# Nanobody mutations against a YdhG-like protein

The surface this nanobody covers on its target, a bacterial YdhG-like domain-containing protein, is built mostly from strands and loops. It presents several aromatic side chains and a loop rich in lysine and glycine, followed by a strand bearing an arginine.

Target sequence: MNTVKPENVAEYIAGFPKETQLILEQIRTTISKTCPDAEEKISYGMPTFTHRGKVLVHFAAFKNHIGFYATPTGHEAFREEFSRYKTGKGSARFPLDEPMPLDLIDRIVKFRMK

Starting nanobody: DVQLVESGGGLVQPGGSLRLSCAASGFTDSIEYMGWFRQAPGKEREFIGAITWKLGDTFYAVSEKGRFTISRDNSKNTLYLQMNSLRPEDTAVYYCAAGDLDRGGLYRADYWGQGTLVTVSS

Structure prediction before any mutation:
């Protein structure tokens, strides 16, 4: 029995239904445009973007939401914008049945780059 | 300092089940996630899965899908790993790990336990 591990973000995304793939690509593209120098990789089984050795964000797809992990400082800096979502100290859930908050993602990535 | 102490390891027969626990103590308010790794003799340490502490979003290495379940009890600062349908190749030292997402992401855990041995054998 072979176990398939995604080696990169493209392989990770390809493992989901098409509508989820589109959402994941929107998030991926937003981060890459905001930080063209970011490196993308798989960490803990999910897409991870780093810049100058510093994690910018992680994100992952679940059945009904995107898990978004922008660190405690990132989430605190945007507490008001996160207030409509279920959140943890360094995590948030973005429902798949709602528009993805790409502008918020852009602004958080810019904040994390500093 | 955060301290992580694993327990629940031991000898189990193939097909059996085992639940591991990891108690966290010390200055735990900086912990963003906790997770499980394992290391079989002669092999690299292998990621099993992790959980975000407040929201409880779980992640698993693809290879462990369906047999292992991660959960936690925030009131006791305790992480669990339920392992079912165990096989001899699951024999390893199992480590609890915890980390902060600010520096190196989840793959660079800041704190590690001493490990608990799980042996799956007749």
């Amino acid at each position: 029995m072979n176990t398939v591990k995604p080696e990169n973000v493209a392989e990770y995304i390809a493992g989901f239904p098409k509508e989820t793939q589109l959402i994941l690509e929107q998030i991926r593209t937003t981060i890459s445009k905001t930080c063209p120098d970011a490196e993308e990789k798989i960490s803990y089984g999910m897409p991870t973007f780093t810049h100058r050795g510093k994690v910018l964000v992680h994100f992952a797809a679940f059945k009904n939401h995107i898990g978004f992990y922008a660190t405690p400082t990132g989430h605190e800096a945007f507490r008001e914008e996160f207030s409509r979502y279920k959140t943890g100290k360094g995590s948030a859930r973005f429902p798949l049945d709602e528009p993805m908050p790409l502008d918020l993602i852009d602004r958080i990535v810019k904040f994390r780059m500093k | 300092d955060v301290q992580l102490v694993e327990s629940g390891g031991g000898l189990v027969q193939p097909g059996g089940s085992l639940r591991l626990s990891c108690a966290a103590s010390g200055f735990t308010d900086s912990i963003e996630y906790m997770g499980w790794f394992r290391q079989a003799p002669g092999k690299e340490r292998e990621f099993i899965g992790a959980i975000t502490w407040k929201l409880g979003d779980t992640f698993y290495a693809v290879s462990e899908k369906g047999r292992f379940t991660i959960s936690r009890d925030n009131s006791k600062n305790t992480l669990y790993l339920q392992m079912n349908s165990l096989r001899p190749e699951d024999t390893a030292v199992y480590y609890c790990a915890a980390g902060d997402l600010d520096r190196g992401g989840l793959y660079r855990a800041d704190y590690w336990g001493q490990g608990t041995l799980v042996t799956v054998s007749s």

Numbering runs sequentially along each chain, without an antibody scheme. Residues belong to the nanobody unless marked as the target's. Each step is compared with the baseline, the best design so far. All structures and outcomes here are computed predictions, and none comes from an experiment.

## Step 1: E32K/L106Y

Problem: What happens with E32K in CDR1 and L106Y in CDR3?

Solution: The pair is expected to hurt. In the baseline, E32 lies against target P72 and K89 and hydrogen-bonds to the target G90 backbone, while L106 meets target Y44 and M46. The variant cannot be placed reliably. Repulsion between K32 and target K89 is plausible, though the bulkier Y106 may also matter.

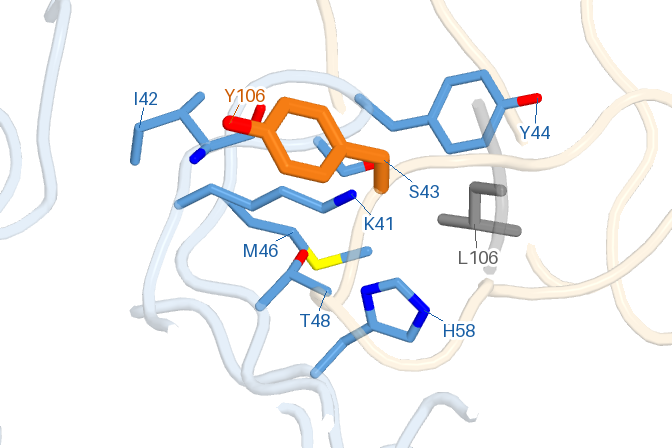
L106Y overlaid on the baseline pose near target Y44 and M46, with the old side chain gray, the new one orange and target residues blue. These views use one predicted model apiece and draw its polar contacts as dashes; a bond that most other predictions lack is treated as absent in the text.

## Step 2: D57Y

Problem: How does D57Y in CDR2 fare?

Solution: It is predicted to bind worse. D57 forms a salt bridge with target R93 and hydrogen bonds with target H65 and Y69. The variant's binding mode is uncertain, but a neutral tyrosine cannot supply that charge pairing.

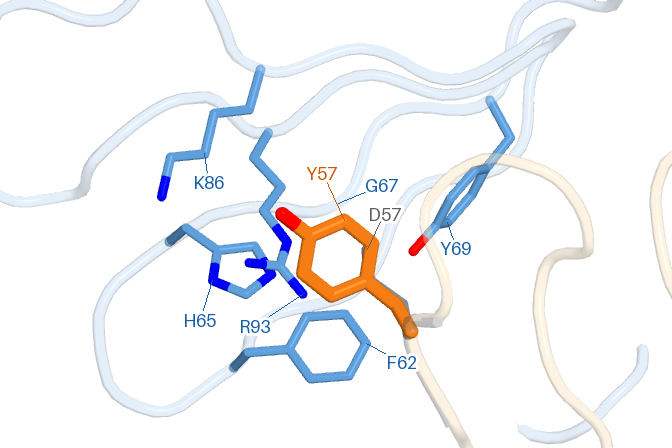
D57Y overlaid on the baseline pose near target F62, H65, Y69 and R93.

## Step 3: L55W

Problem: What does L55W do in CDR2?

Solution: This mutation is predicted to be deleterious. L55 nestles against target K86, T87, G88, S91 and A92, and its backbone hydrogen-bonds to target R93. No dependable arrangement emerges with tryptophan, whose rings may be too large for the space.

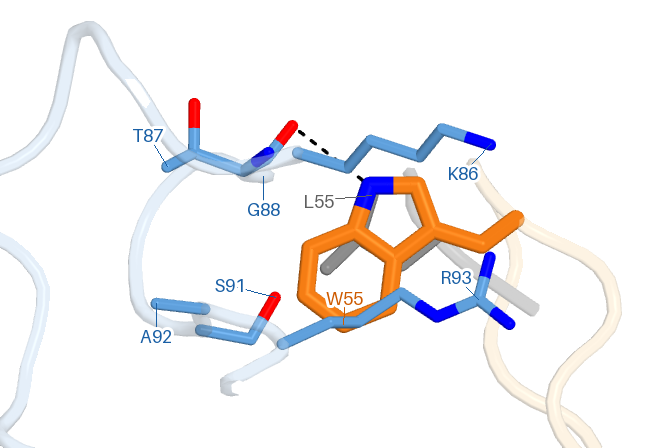
L55W beside target K86, T87, A92 and R93.

## Step 4: E32D/K54D

Problem: What follows from E32D in CDR1 with K54D in CDR2?

Solution: Together they are expected to help, and both enter the baseline. K54 only rested against target G88. D54 keeps that contact and engages target K89 through a salt bridge and a hydrogen bond to its backbone. The shorter D32 still bonds to target G90 but leaves target P72 and K89, while D100 and L101 gain contact with target P72 and H58, respectively. Charge reversal is a likely contributor, although neither mutation is tested alone.

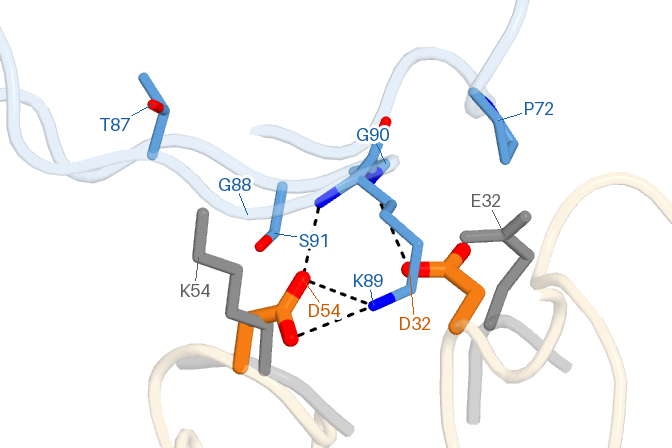
E32D/K54D near target P72, G88, K89 and G90.

## Step 5: T52D

Problem: How does the complex respond to T52D in CDR2?

Solution: The variant is a far better predicted binder and becomes the baseline. T52 leaned on target Y69, whereas D52 hydrogen-bonds to target S91. Y33 gains a bond to the target G90 backbone as D32 loses its own, and D57 loses its bond to target Y69. A carboxylate may suit the serine hydroxyl and the basic surroundings, but these exchanges do not fully explain so large a gain.

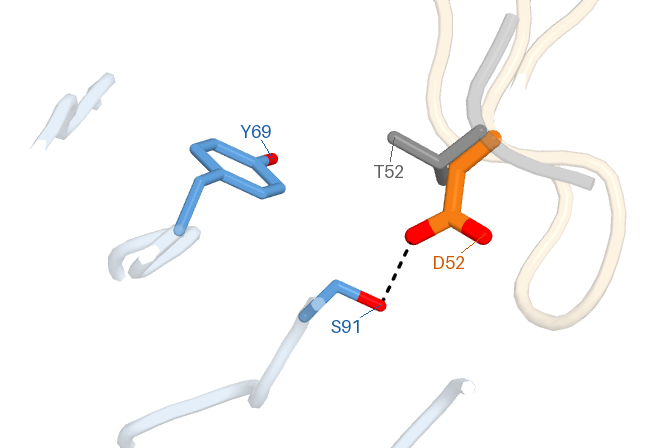
T52D with target Y69 and S91.

## Step 6: D102Y/Y107P

Problem: What comes of D102Y/Y107P in CDR3?

Solution: The pair is predicted to destabilize the complex greatly. D102 only grazed the target, and Y102 now reaches target H58 and Y69. However, P107 gives up the contact with target Y44, and hydrogen bonds from L101 to target H58 and from Y33 to target G90 disappear. Either the rigid proline or the new ring could be distorting CDR3.

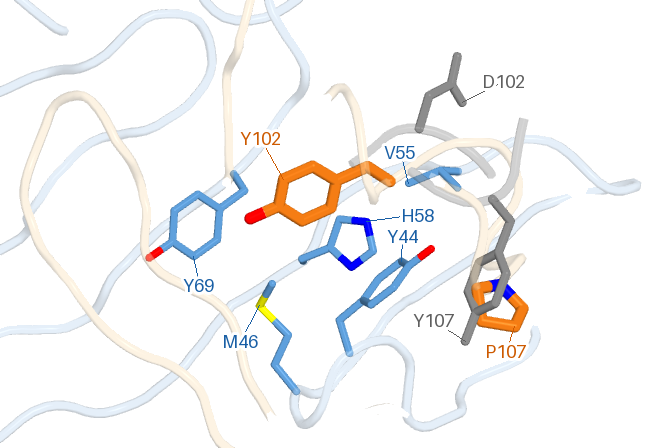
D102Y/Y107P near target Y44, H58 and Y69.

## Step 7: S30D/Y33F

Problem: What is the effect of S30D/Y33F in CDR1?

Solution: This combination is predicted to be beneficial and is carried forward. F33 keeps the ring against target Y69. The bond from Y33 to target G90 goes, and D32 regains its bond to that backbone. Residue 30 only brushes target K89 before and after. Longer-range attraction or the exchange of bonding partners could explain the gain.

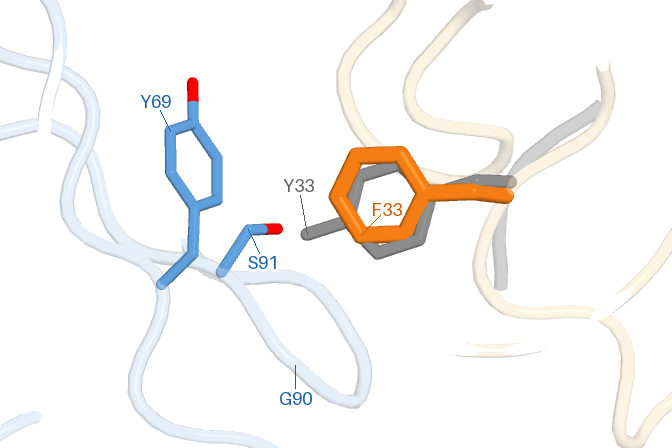
Y33F with target Y69, G90 and S91.

## Step 8: L55S/Y107L

Problem: How do L55S in CDR2 and Y107L in CDR3 fare?

Solution: They are expected to hurt badly, and the modelled complex is unreliable. L55 lay along target K86, T87 and S91 through R93, and Y107 against target Y44. Serine probably covers too little of leucine's site, though losing the ring at 107 may contribute.

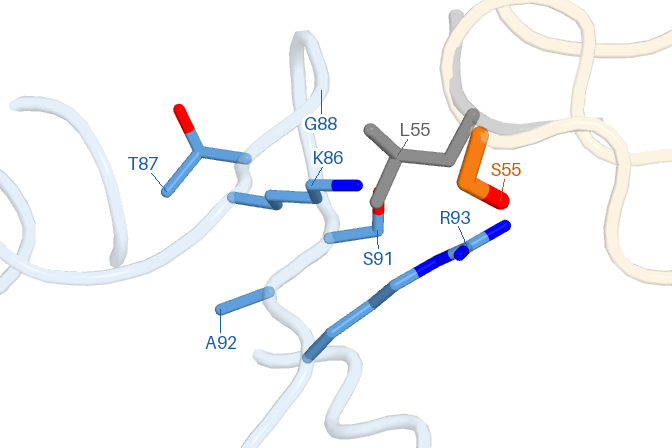
L55S near target K86, S91, A92 and R93.

## Step 9: D29R/D102Y

Problem: What happens when D29R in CDR1 accompanies D102Y in CDR3?

Solution: The result is a much poorer predicted binder. In this baseline, D102 touches target T71 and forms a salt bridge with target R112. Y102 instead settles against target Y44, M46 and H58. R29 loses the backbone hydrogen bond to target K89, and D32 its bond to target G90. Removing acids near basic target residues may cost more than the new aromatic packing returns.

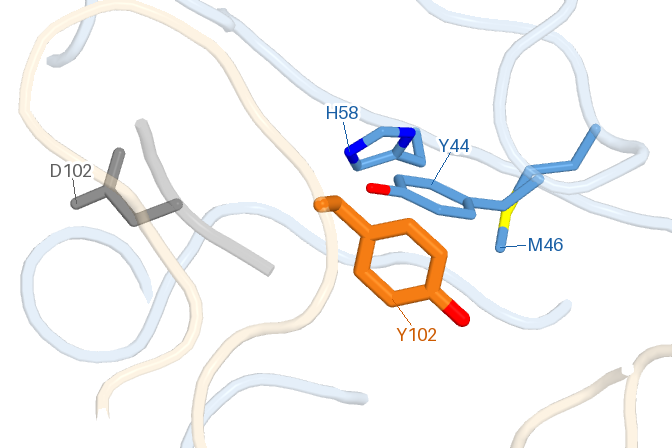
D102Y near target Y44, M46 and H58, with the baseline overlaid on the variant's pose.

## Step 10: L55Y

Problem: What does L55Y do in CDR2?

Solution: It is predicted to bind far worse. Leucine's contacts along the target loop and target R93 give way to an uncertain binding mode. As with tryptophan, the result suggests that a large, flat ring fits this site poorly.

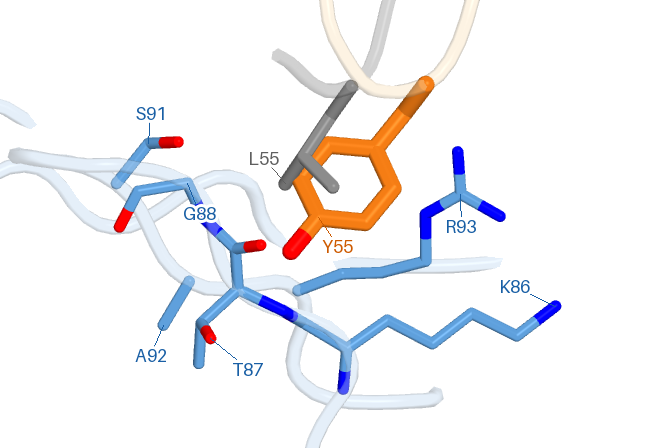
L55Y beside target K86, T87, A92 and R93.

## Step 11: I31E/D57F

Problem: What follows from I31E in CDR1 with D57F in CDR2?

Solution: The pair is predicted to be strongly deleterious, with no trustworthy placement. I31 bonded through its backbone to target K89, while D57 engaged target F62, H65 and R93. Phenylalanine cannot replace aspartate's polar bonds, which echoes D57Y, but I31E may share responsibility.

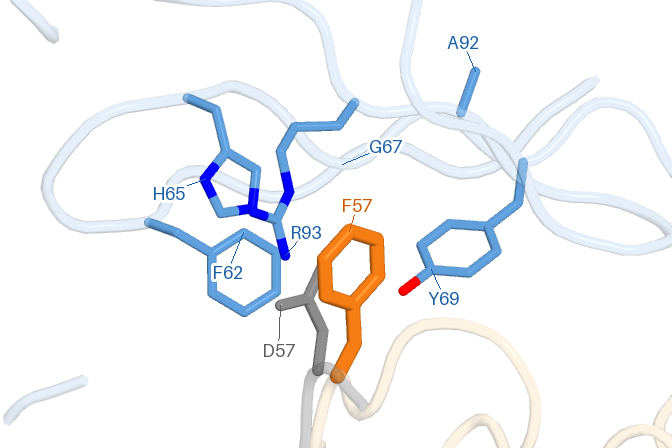
D57F among target F62, H65, Y69 and R93.

## Step 12: L106M

Problem: How does the complex respond to L106M in CDR3?

Solution: The mutation is expected to hurt. L106 both presses against target Y44 and makes a backbone hydrogen bond to it. M106 merely skims target K41, S43 and Y44, and D32 loses its bond to target G90. Branched leucine may seat this loop better than flexible methionine does.

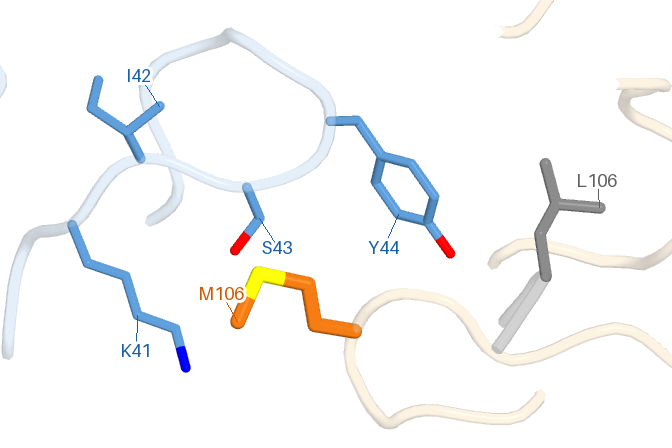
L106M near target K41, S43 and Y44, with the baseline overlaid on the variant's pose.

## Step 13: F33M/D54H

Problem: What comes of F33M in CDR1 and D54H in CDR2?

Solution: Binding is predicted to be much worse. M33 loses the contact with target Y69. H54 touches target G88 and K89 but lacks aspartate's salt bridge and hydrogen bond. D30 picks up a salt bridge to target K89, apparently too little to compensate, and the backbone bonds from I31 and L101 to the target also vanish.

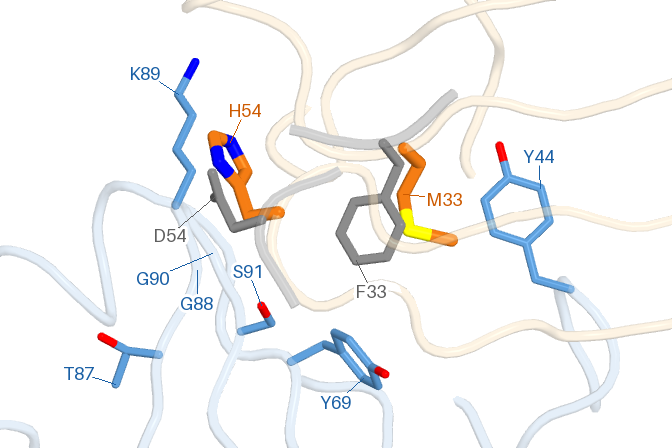
F33M/D54H with target Y69, G88 and K89.

## Step 14: D29T

Problem: What is the effect of D29T in CDR1?

Solution: It is predicted to be roughly neutral, and the baseline keeps D29. Both residues hydrogen-bond to target K89 through the backbone, which may explain the tolerance. That need not extend to every side chain, since the variant carrying R29 loses this bond.

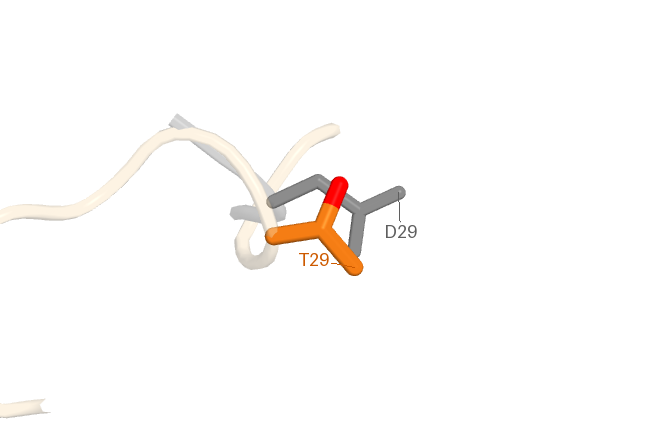
D29T, with no target residue near enough to draw.

## Step 15: L55S/D102Y

Problem: How do L55S in CDR2 and D102Y in CDR3 fare?

Solution: They are predicted to destabilize the complex severely, leaving its geometry unresolved. Likely costs are leucine's packing along the target loop and the salt bridge from D102 to target R112, though their shares cannot be separated.

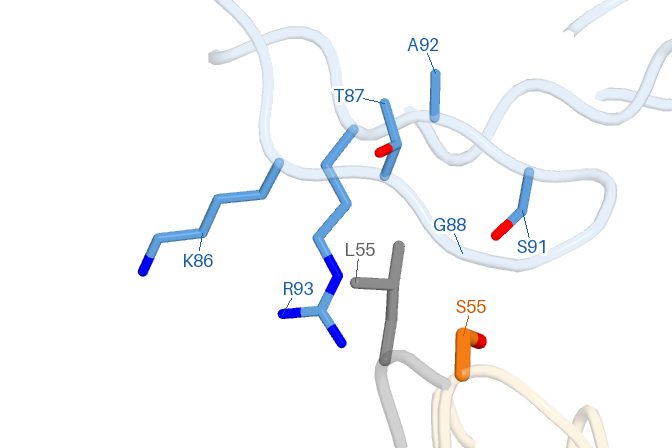
L55S beside target T87, S91, A92 and R93.

## Step 16: L55D/D102Y

Problem: What happens with L55D in CDR2 and D102Y in CDR3?

Solution: This variant is a far poorer predicted binder and has no reliable placement. Although target K86 and R93 flank position 55, an acid probably cannot replace leucine's nonpolar contact with them. D102Y again removes the partner of target R112, which clouds the attribution.

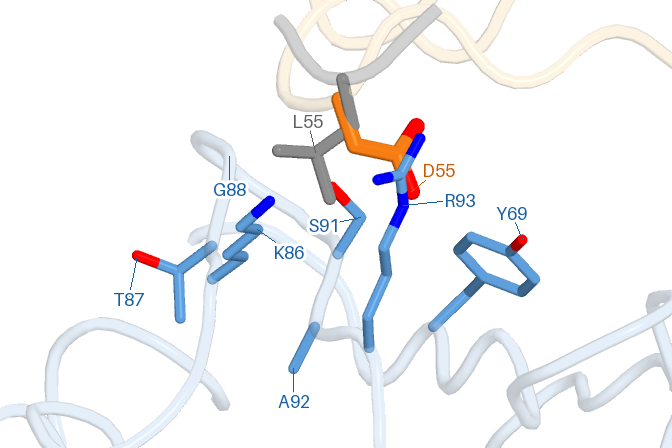
L55D overlaid on the baseline pose near target K86, A92 and R93.

## Step 17: L101V/Y107K

Problem: What does L101V/Y107K do in CDR3?

Solution: The pair is expected to hurt. L101 spans target Y44, H58 and Y69 and makes a backbone bond to that histidine. The shorter V101 retains only the packing against target H58, and K107 scarcely reaches target Y44. G104 gains a backbone bond to target Y44, but the reduced coverage of the aromatic patch seems to outweigh it.

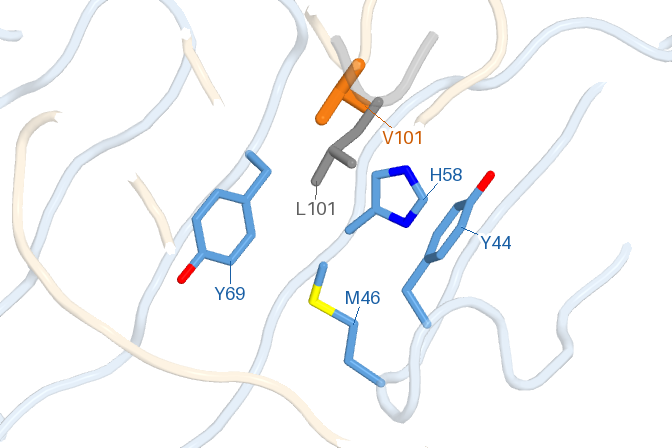
L101V with target Y44, M46, H58 and Y69.

## The resulting design

The best design is the baseline from step 7, carrying S30D/E32D/Y33F/T52D/K54D. It is predicted to bind far better than the start, and its interface is modelled with confidence.

Final sequence: DVQLVESGGGLVQPGGSLRLSCAASGFTDDIDFMGWFRQAPGKEREFIGAIDWDLGDTFYAVSEKGRFTISRDNSKNTLYLQMNSLRPEDTAVYYCAAGDLDRGGLYRADYWGQGTLVTVSS

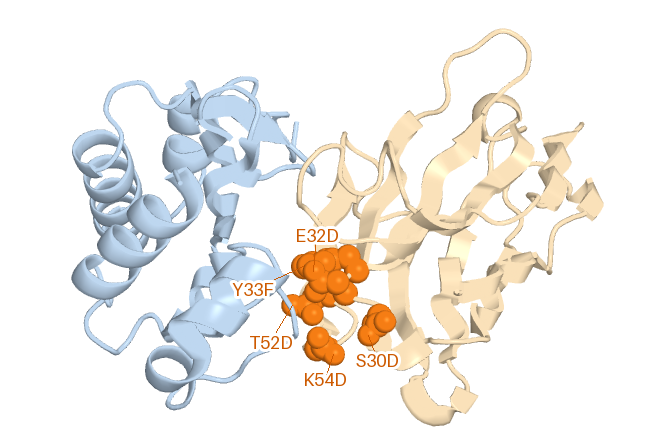
The whole final complex, with the target pale blue, the nanobody pale orange and side chains that differ from the start as orange spheres.

## What this target wants from a binder

The predictions favor aspartates facing the target's polar and basic groups: D52 at target S91, D54 at target K89, D57 at target H65 and R93, and D102 at target R112. D32 adds a bond to the target G90 backbone. Among these, only positions 52 and 57 are supported by single mutations.

They also favor nonpolar side chains of a particular shape. Leucine is preferred at 55, along the target loop, and at 106, against target Y44. F33, L101 and Y107 cover the target's aromatic patch, although their evidence comes from paired mutations. F47 and F59 contact it too but are never varied.

The predictions argue against aromatic rings at 55 or 57 and methionine at 106. They also disfavor combinations that put a small polar residue at 55, tyrosine at 102 or a positive charge near target K89, or that remove the ring at 107.